# Side-chain swaps in a nanobody against a bacterial DUF4296 domain-containing protein

Target sequence: MWQRSALIALCAVLLAACSGSDDRFVETYTDILVVRMSQRDSTDGNRQVQDVLAKHGYSEEAFRREFIERARDPERLRTLLDTARARALRHVELKAKLQQSNRQR

Starting nanobody (VHH) sequence: EVQLVESGGGLVQPGGSLRLSCAASGGTFSGYVMGWFRQAPGKEREFVAAIDNSGGNTAYADSVKGRFTISADNSKNTAYLQMNSLKPEDTAVYYCAKLSYGGGVDWGQGTLVTVSS

Predicted complex (target, then binder):
Amino acid sequence: MWQRSALIALCAVLLAACSGSDDRFVETYTDILVVRMSQRDSTDGNRQVQDVLAKHGYSEEAFRREFIERARDPERLRTLLDTARARALRHVELKAKLQQSNRQR
Amino acid sequence: EVQLVESGGGLVQPGGSLRLSCAASGGTFSGYVMGWFRQAPGKEREFVAAIDNSGGNTAYADSVKGRFTISADNSKNTAYLQMNSLKPEDTAVYYCAKLSYGGGVDWGQGTLVTVSS
């Protein structure tokens, strides 16, 4: 019980360094990038992106407005996008390794 | 690699108008924002205006609302900043930026706007 309280306090310190709206934006953008890296058909890709937006509580228009508002501070936006890109690339690389492992069965 | 070329800067009298252009070449992505920023001597670079590639969303700094209008021609990958009712405090180097959903942030080299009598 006390150990879970210490973990909550540590998470609160980490969240103070990165706002909760930044986390939601980064997670949403990461999922969008994974879709775009994995899907060649633009129609299916666009539909999956809509599902990602809905999962995170965005309409398409709300997400576009948030992106353009964040563009007011391009250095911070670049940092968030770099974080999302790195997470998306890791996801795609892990998926490729699992697929290679399955083929060797 | 994306390259951005600004043009349209110059010397203008207070109350005058200029139109800045930013032509993007290289690298193409389906989603992006084109933005304008400015930096006056001795000051930090500040946001001026931005437009997304849908054309439906714009943002402006409070100091330029009603005087500046951002627009885009997606067929030419070009953003425009129409600057009307210019004031001496608008004097700055104006930078174009392309914020690509998949490619990060790219900057132009800047164009000087001087508003002086």

The site was a helical surface of the DUF4296 domain-containing protein, where hydrophobic residues such as F67, I68, A71, P74 and L77 lay among the arginines R64, R72, R78 and R85. The 117-residue starting binder met it with all three CDR loops and part of its framework. Numbering is sequential along each chain and follows no antibody scheme.

All structures and outcomes here were computed, and none was verified by experiment. Each mutant was made from, and compared with, the best design up to that point, called the reference.

## 1. Position 53

The binder was changed from N to D at position 53, and the predicted result was enhanced binding. In CDR2, N53 had only grazed target R64, whereas D53 formed a salt bridge with it. Aspartate is nearly the same shape as asparagine, so the gain probably came from its negative charge. This mutant became the reference.

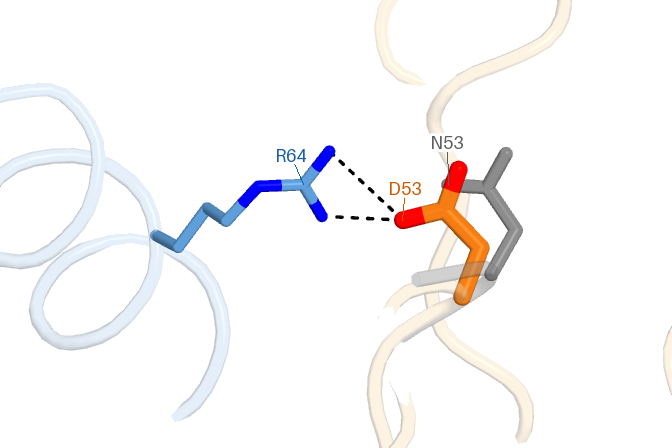
N to D at position 53 beside target R64, with the old side chain gray, the new one orange and target residues blue. These views use one predicted model apiece and draw its polar contacts as dashes; the text follows the consensus of the predictions, so the two can differ.

## 2. Positions 31 and 57

The predicted effect on affinity of G to F at position 31 with N to I at position 57 was beneficial. In CDR1, G31 had held no lasting contact. F31 lay against target I32, V49, E60, F63 and R64 and made a backbone hydrogen bond with target Y29. In CDR2, I57 rested on target E61, R64, R65 and I68, a surface N57 had only skimmed.

Both swaps plausibly buried more nonpolar surface, though this mutant could not separate their contributions. Both were carried forward.

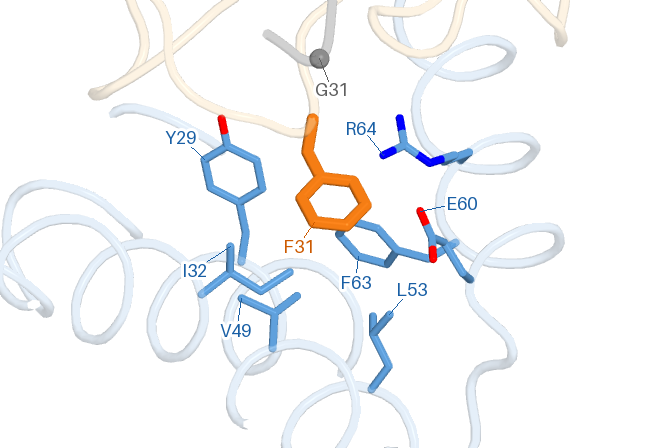
G to F at position 31, with target Y29, I32, V49, L53, E60, F63 and R64.

## 3. Position 53

As a result of D to Q at position 53, predicted affinity decreased. The salt bridge to target R64 disappeared, Q53 found no stable partner, and binder V33 lost contact with target A71. Both neutral amides had now fared worse than aspartate, suggesting that polarity could not stand in for charge. The reference kept D53.

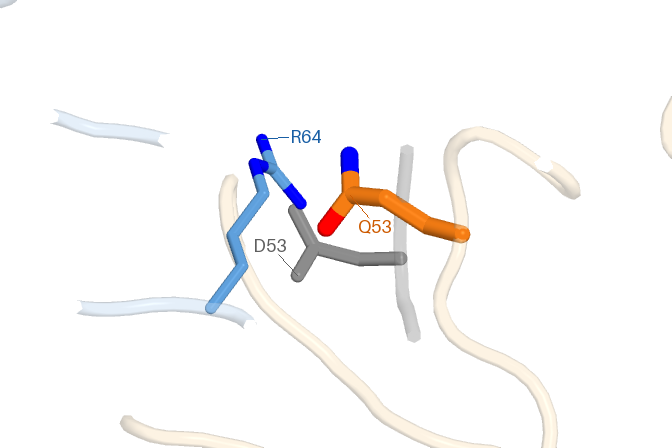
D to Q at position 53, with target R64.

## 4. Positions 99 and 102

Swapping L to M at position 99 and G to I at position 102 seemed to help modelled binding. In CDR3, M99 kept leucine's contacts with target A71 and L77 but not with P74. G102 had brushed target L33 and R85, whereas I102 made a backbone hydrogen bond with R85.

Flexible methionine may have fitted better, or isoleucine may have steadied the loop. The pair entered the reference together.

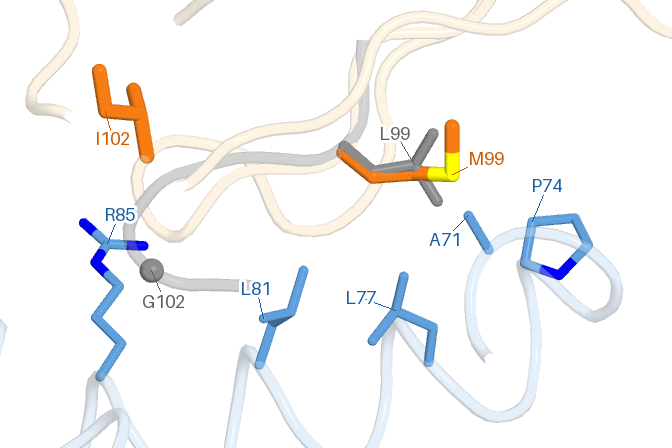
L to M at position 99 and G to I at position 102, with target A71, P74, L77, L81 and R85.

## 5. Position 54

Relative to the reference, S to G at position 54 made the predicted interaction weaker. In CDR2, S54 had leaned on target R64, which glycine hardly reached. New contacts, binder M99 with target P74 and a hydrogen bond from binder Y101 to target R36, did not compensate. A side chain here apparently helped enclose R64, and the swap was dropped.

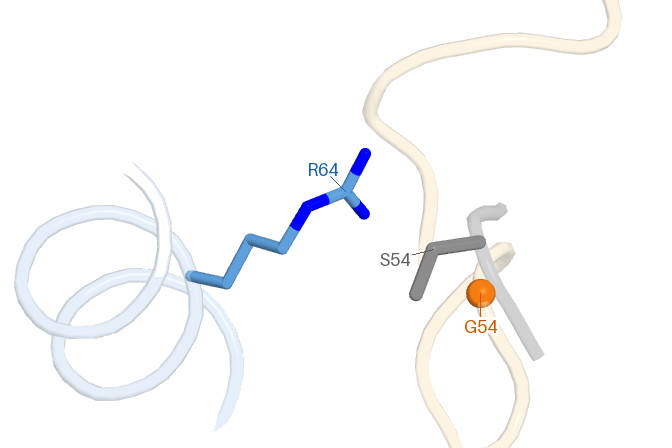
S to G at position 54, with target R64.

## 6. Positions 31 and 54

Carrying F to V at position 31 and S to R at position 54, the binder was expected to attach far less firmly. Of the ring's target contacts, V31 retained only R64. Binder R54 formed a salt bridge with target E60 but brought its positive charge close to target R64. Lost packing and repulsion could each have contributed, and neither swap was kept.

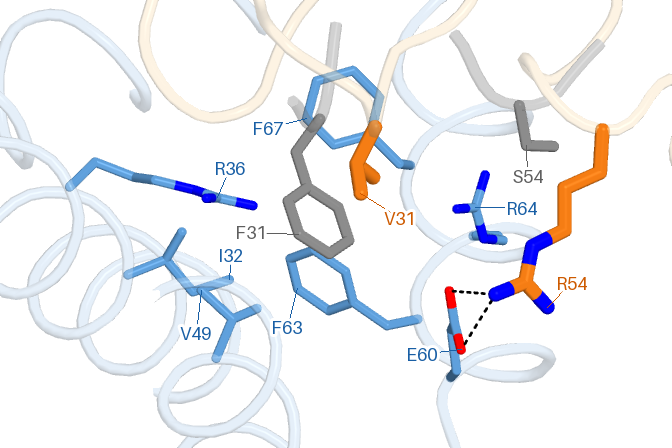
F to V at position 31 and S to R at position 54, with target I32, R36, V49, E60, F63, R64 and F67.

## 7. Positions 54 and 104

The binder received S to T at position 54 and G to S at position 104, and impaired binding was predicted. T54 touched target R64 as serine had. In CDR3, S104 lost glycine's faint contacts with target R78, L81 and D82. Binder F31 also parted from target E60, and binder M99 replaced V105 against target P74. These small shifts implicated neither swap clearly, and the reference stood.

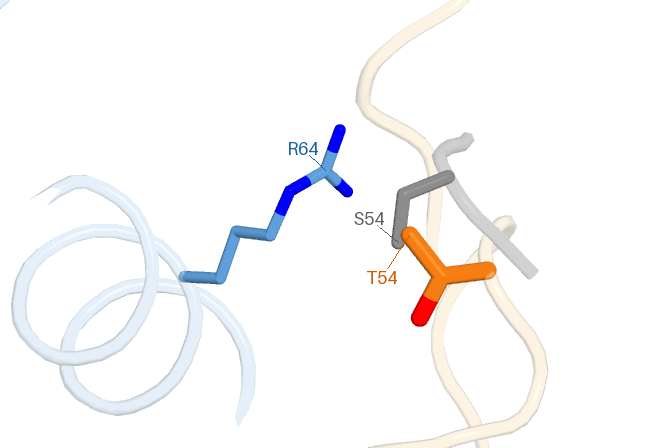
S to T at position 54, with target R64.

## 8. Positions 31 and 105

The computed effect on affinity of F to D at position 31 with V to I at position 105 was strongly detrimental. D31 traded the ring's packing for salt bridges with target R36 and R64, and binder S30 lost its hydrogen bond to R36. In CDR3, I105 kept target P74 and R78, adding L77 and a backbone hydrogen bond with R78.

The added contacts apparently could not replace the buried ring, although a cost from I105 was not excluded. Both swaps were discarded.

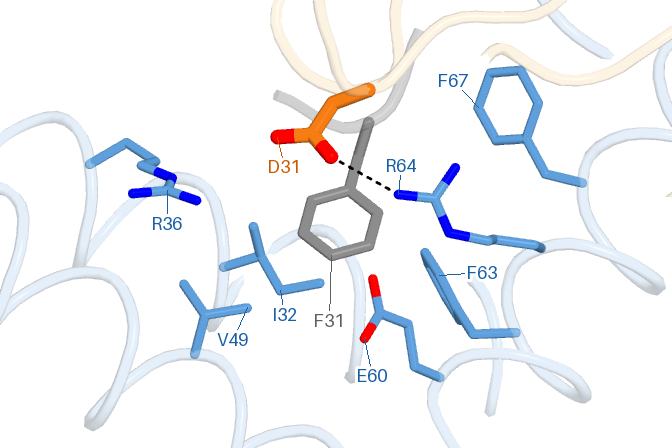
F to D at position 31, with target I32, R36, V49, E60, F63, R64 and F67.

## 9. Position 31

As a result of F to H at position 31, predicted affinity fell sharply. H31 hydrogen-bonded to target E60 and R64 but gave up the hydrophobic contacts with I32, V49 and F63. Binder S30, V33 and Y101 also lost target R36, A71 and L33, respectively. This single swap isolated position 31 and suggested that a smaller, polar ring suited the pocket poorly. F31 was retained.

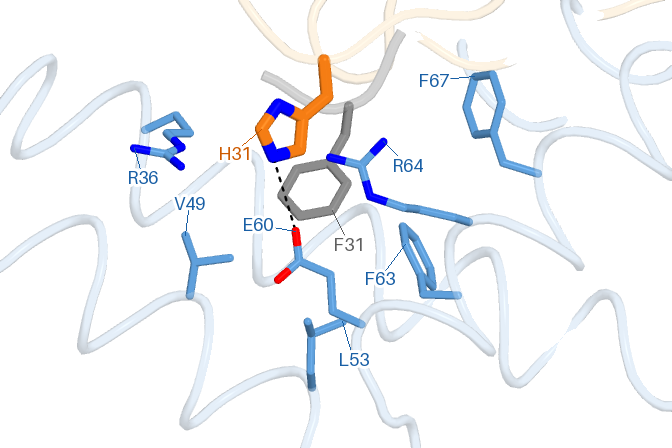
F to H at position 31, with target R36, V49, L53, E60, F63, R64 and F67.

## 10. Position 100

The swap of S to F at position 100 seemed to hurt modelled binding badly. In CDR3, S100 had lightly touched target Y29 and L81, and F100 added only a glancing contact with F67. Meanwhile binder F31 lost target F63, and binder V33 lost target A71. The bulky ring may have disturbed the fit without finding a pocket of its own. It was not adopted.

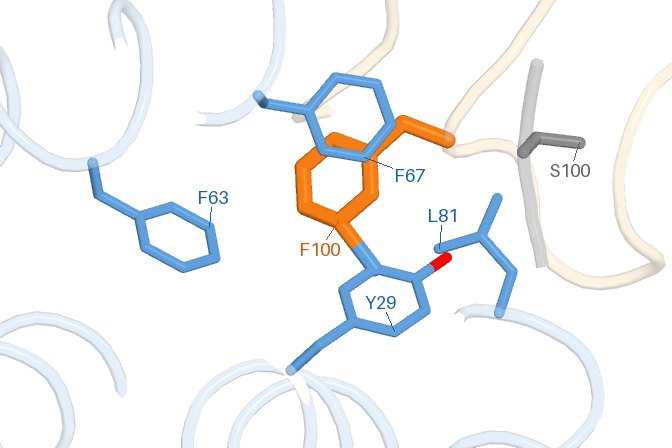
S to F at position 100, with target Y29, F63, F67 and L81.

## 11. Positions 30 and 50

Relative to the reference, S to L at position 30 with A to F at position 50 made the predicted interaction much weaker. S30 had hydrogen-bonded to target R36, and A50 had sat against target I68. The mutant could not be placed reliably, so its contacts were unknown. Leucine lacks serine's hydroxyl and phenylalanine needs far more room than alanine, but either explanation was conjecture. The reference was unchanged.

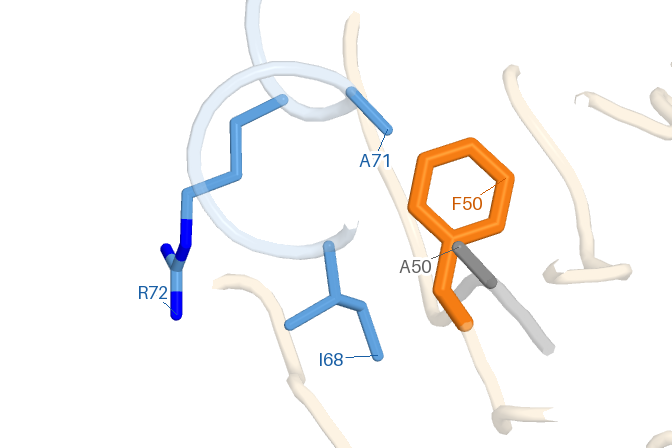
A to F at position 50, with target I68, A71 and R72.

## 12. Positions 50 and 57

Carrying A to P at position 50 and I to K at position 57, the binder was predicted to attach much less firmly. Both original residues had touched target I68, and I57 had also covered target R64 and R65. No trustworthy arrangement of the complex emerged. Proline might have distorted the binder's strand, or the arginines might have repelled lysine. Neither swap was carried forward.

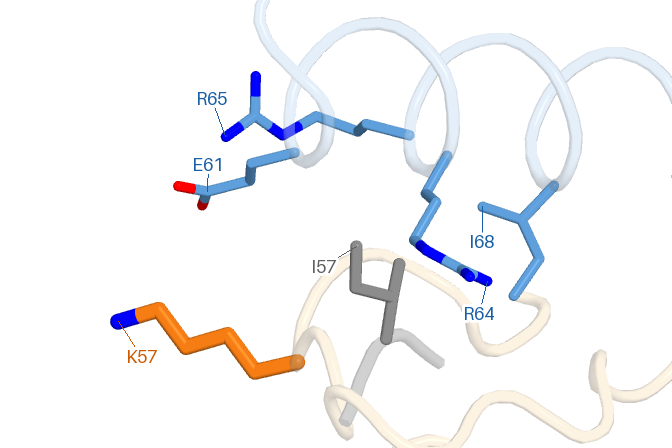
I to K at position 57, with the mutant laid onto the earlier design's pose beside target E61, R64, R65 and I68.

## 13. Positions 31 and 104

The binder was changed from F to G at position 31 and G to T at position 104, and a large predicted impairment followed. Neither new residue held a steady contact, so the ring's packing and the light touch of G104 on target R78, L81 and D82 were gone. A new hydrogen bond from binder Y101 to target R64 did not rescue the mutant. The result resembled earlier losses of F31, though T104 may have contributed. The reference stood.

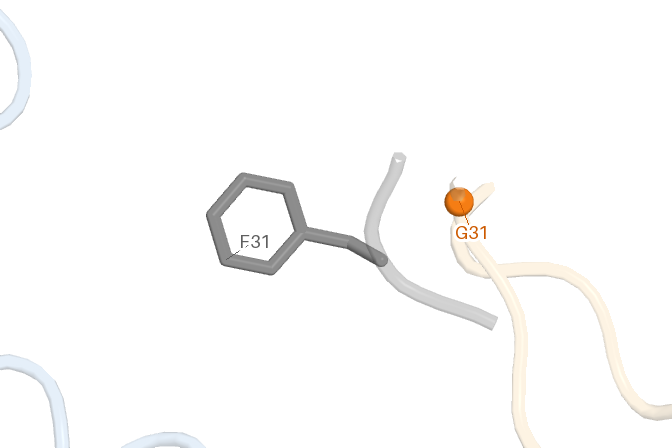
F to G at position 31, with the old binder laid onto the new pose and no target residue near enough to draw.

## 14. Positions 59 and 100

The expected effect on affinity of A to G at position 59 with S to T at position 100 was detrimental. A59 had rested on target I68, which G59 scarcely reached. Binder A50 also left I68, while binder D52 gained contact with it. T100, like serine, only skimmed target Y29 and L81. Thinner hydrophobic cover over I68 was a plausible but unisolated cause, and both swaps were dropped.

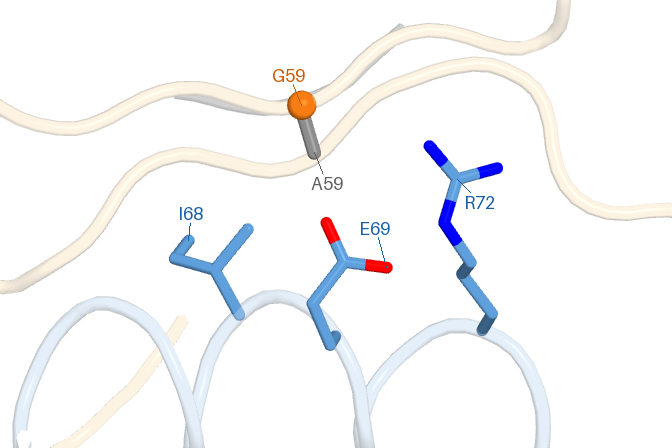
A to G at position 59, with target I68, E69 and R72.

## 15. Positions 54 and 101

After S to I at position 54 and Y to F at position 101, predicted affinity roughly held. I54 still lay against target R64. In CDR3, F101 kept tyrosine's packing with target Y29, L33, M37 and R85 and added backbone hydrogen bonds with Y29 and R85. Binder A50 and A59 lost target I68, while binder D52 gained it.

The tyrosine hydroxyl appeared dispensable here, unless opposing effects had cancelled. With no clear gain, the reference was kept.

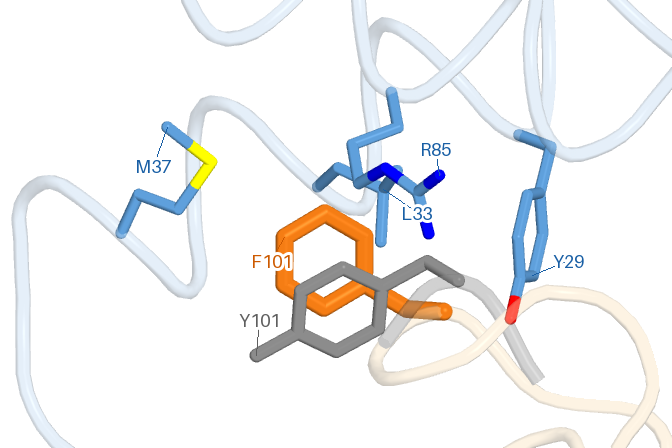
Y to F at position 101, with target Y29, L33, M37 and R85.

## 16. Positions 31 and 53

Swapping F to G at position 31 and D to N at position 53 seemed to hurt computed binding severely. Both swaps restored starting residues. G31 left the hydrophobic pocket unfilled, and N53 reduced the salt bridge with target R64 to a passing touch. Earlier single swaps had favored both F31 and D53, so both losses probably mattered. The mutant was set aside.

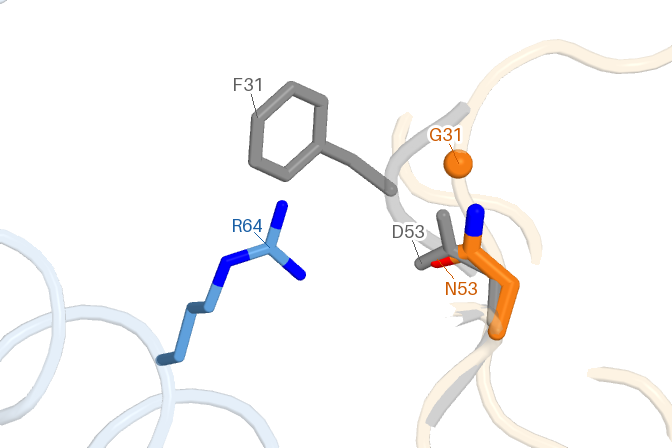
F to G at position 31 and D to N at position 53, with the old binder laid onto the new pose beside target R64.

## 17. Position 99

Relative to the reference, M to L at position 99 made the predicted interaction far weaker. L99 kept target A71 and L77 and even added P74, so the contacts did not explain the loss. Unbranched methionine may have fitted where branched leucine was strained. The swap showed that M99 mattered in the presence of binder I102, but left the separate value of I102 unsettled. M99 stayed.

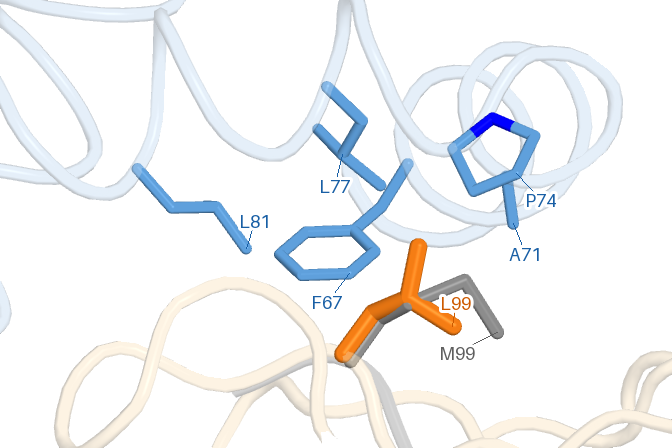
M to L at position 99, with target F67, A71, P74, L77 and L81.

## 18. Positions 29 and 101

Carrying F to S at position 29 and Y to F at position 101, the binder was expected to attach less firmly. Binder F29 had lain against target R36, whereas S29 made no lasting contact, and neighboring S30 lost its hydrogen bond to R36. F101 stayed on target Y29 but exchanged L33, M37 and R85 for F63 and F67.

Because F101 had been tolerated in mutant 15, loss of F29 was the likelier cause, though it was not tested alone. Neither swap was kept.

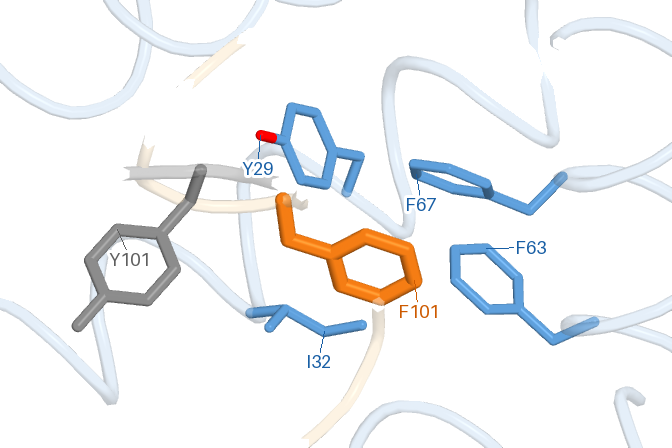
Y to F at position 101, with the old binder laid onto the new pose beside target Y29, I32, F63 and F67.

## Final design and target preferences

The best design was mutant 4, which was predicted to bind far better than the start, with moderate confidence in its modelled interface. It carried G to F at position 31, N to D at 53, N to I at 57, L to M at 99 and G to I at 102.

Final sequence: EVQLVESGGGLVQPGGSLRLSCAASGGTFSFYVMGWFRQAPGKEREFVAAIDDSGGITAYADSVKGRFTISADNSKNTAYLQMNSLKPEDTAVYYCAKMSYIGGVDWGQGTLVTVSS

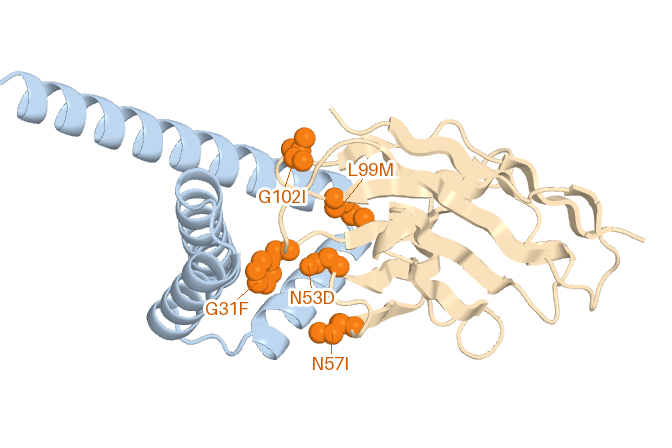
The whole final complex, with the target pale blue, the binder pale orange and side chains that differ from the start as orange spheres.

The predictions most consistently favored a large, nonpolar ring at binder position 31, seated against target I32, V49 and F63. Beside it, binder F29 and S30 engaged target R36. Around target R64, they favored an acid at position 53, alongside the salt bridge from binder D52, and a side chain rather than glycine at 54. Target I68 was covered by small or aliphatic binder residues at 33, 50, 57 and 59.

In CDR3, the predictions preferred methionine to leucine at 99, against target A71 and L77. The best design also placed an aromatic ring at 101 against target Y29, L33 and M37, and a backbone hydrogen bond between I102 and target R85. Its framework contacts with target R72 and P74 came from positions that were never varied.

The predictions disfavored small or polar residues at binder position 31, even those that formed salt bridges or hydrogen bonds, as well as neutral amides at 53 and a bulky ring at 100. Paired swaps gave less certain warnings against positive charge at 54 or 57, phenylalanine or proline at 50, shortened side chains at 29 or 59, and replacing glycine at 104.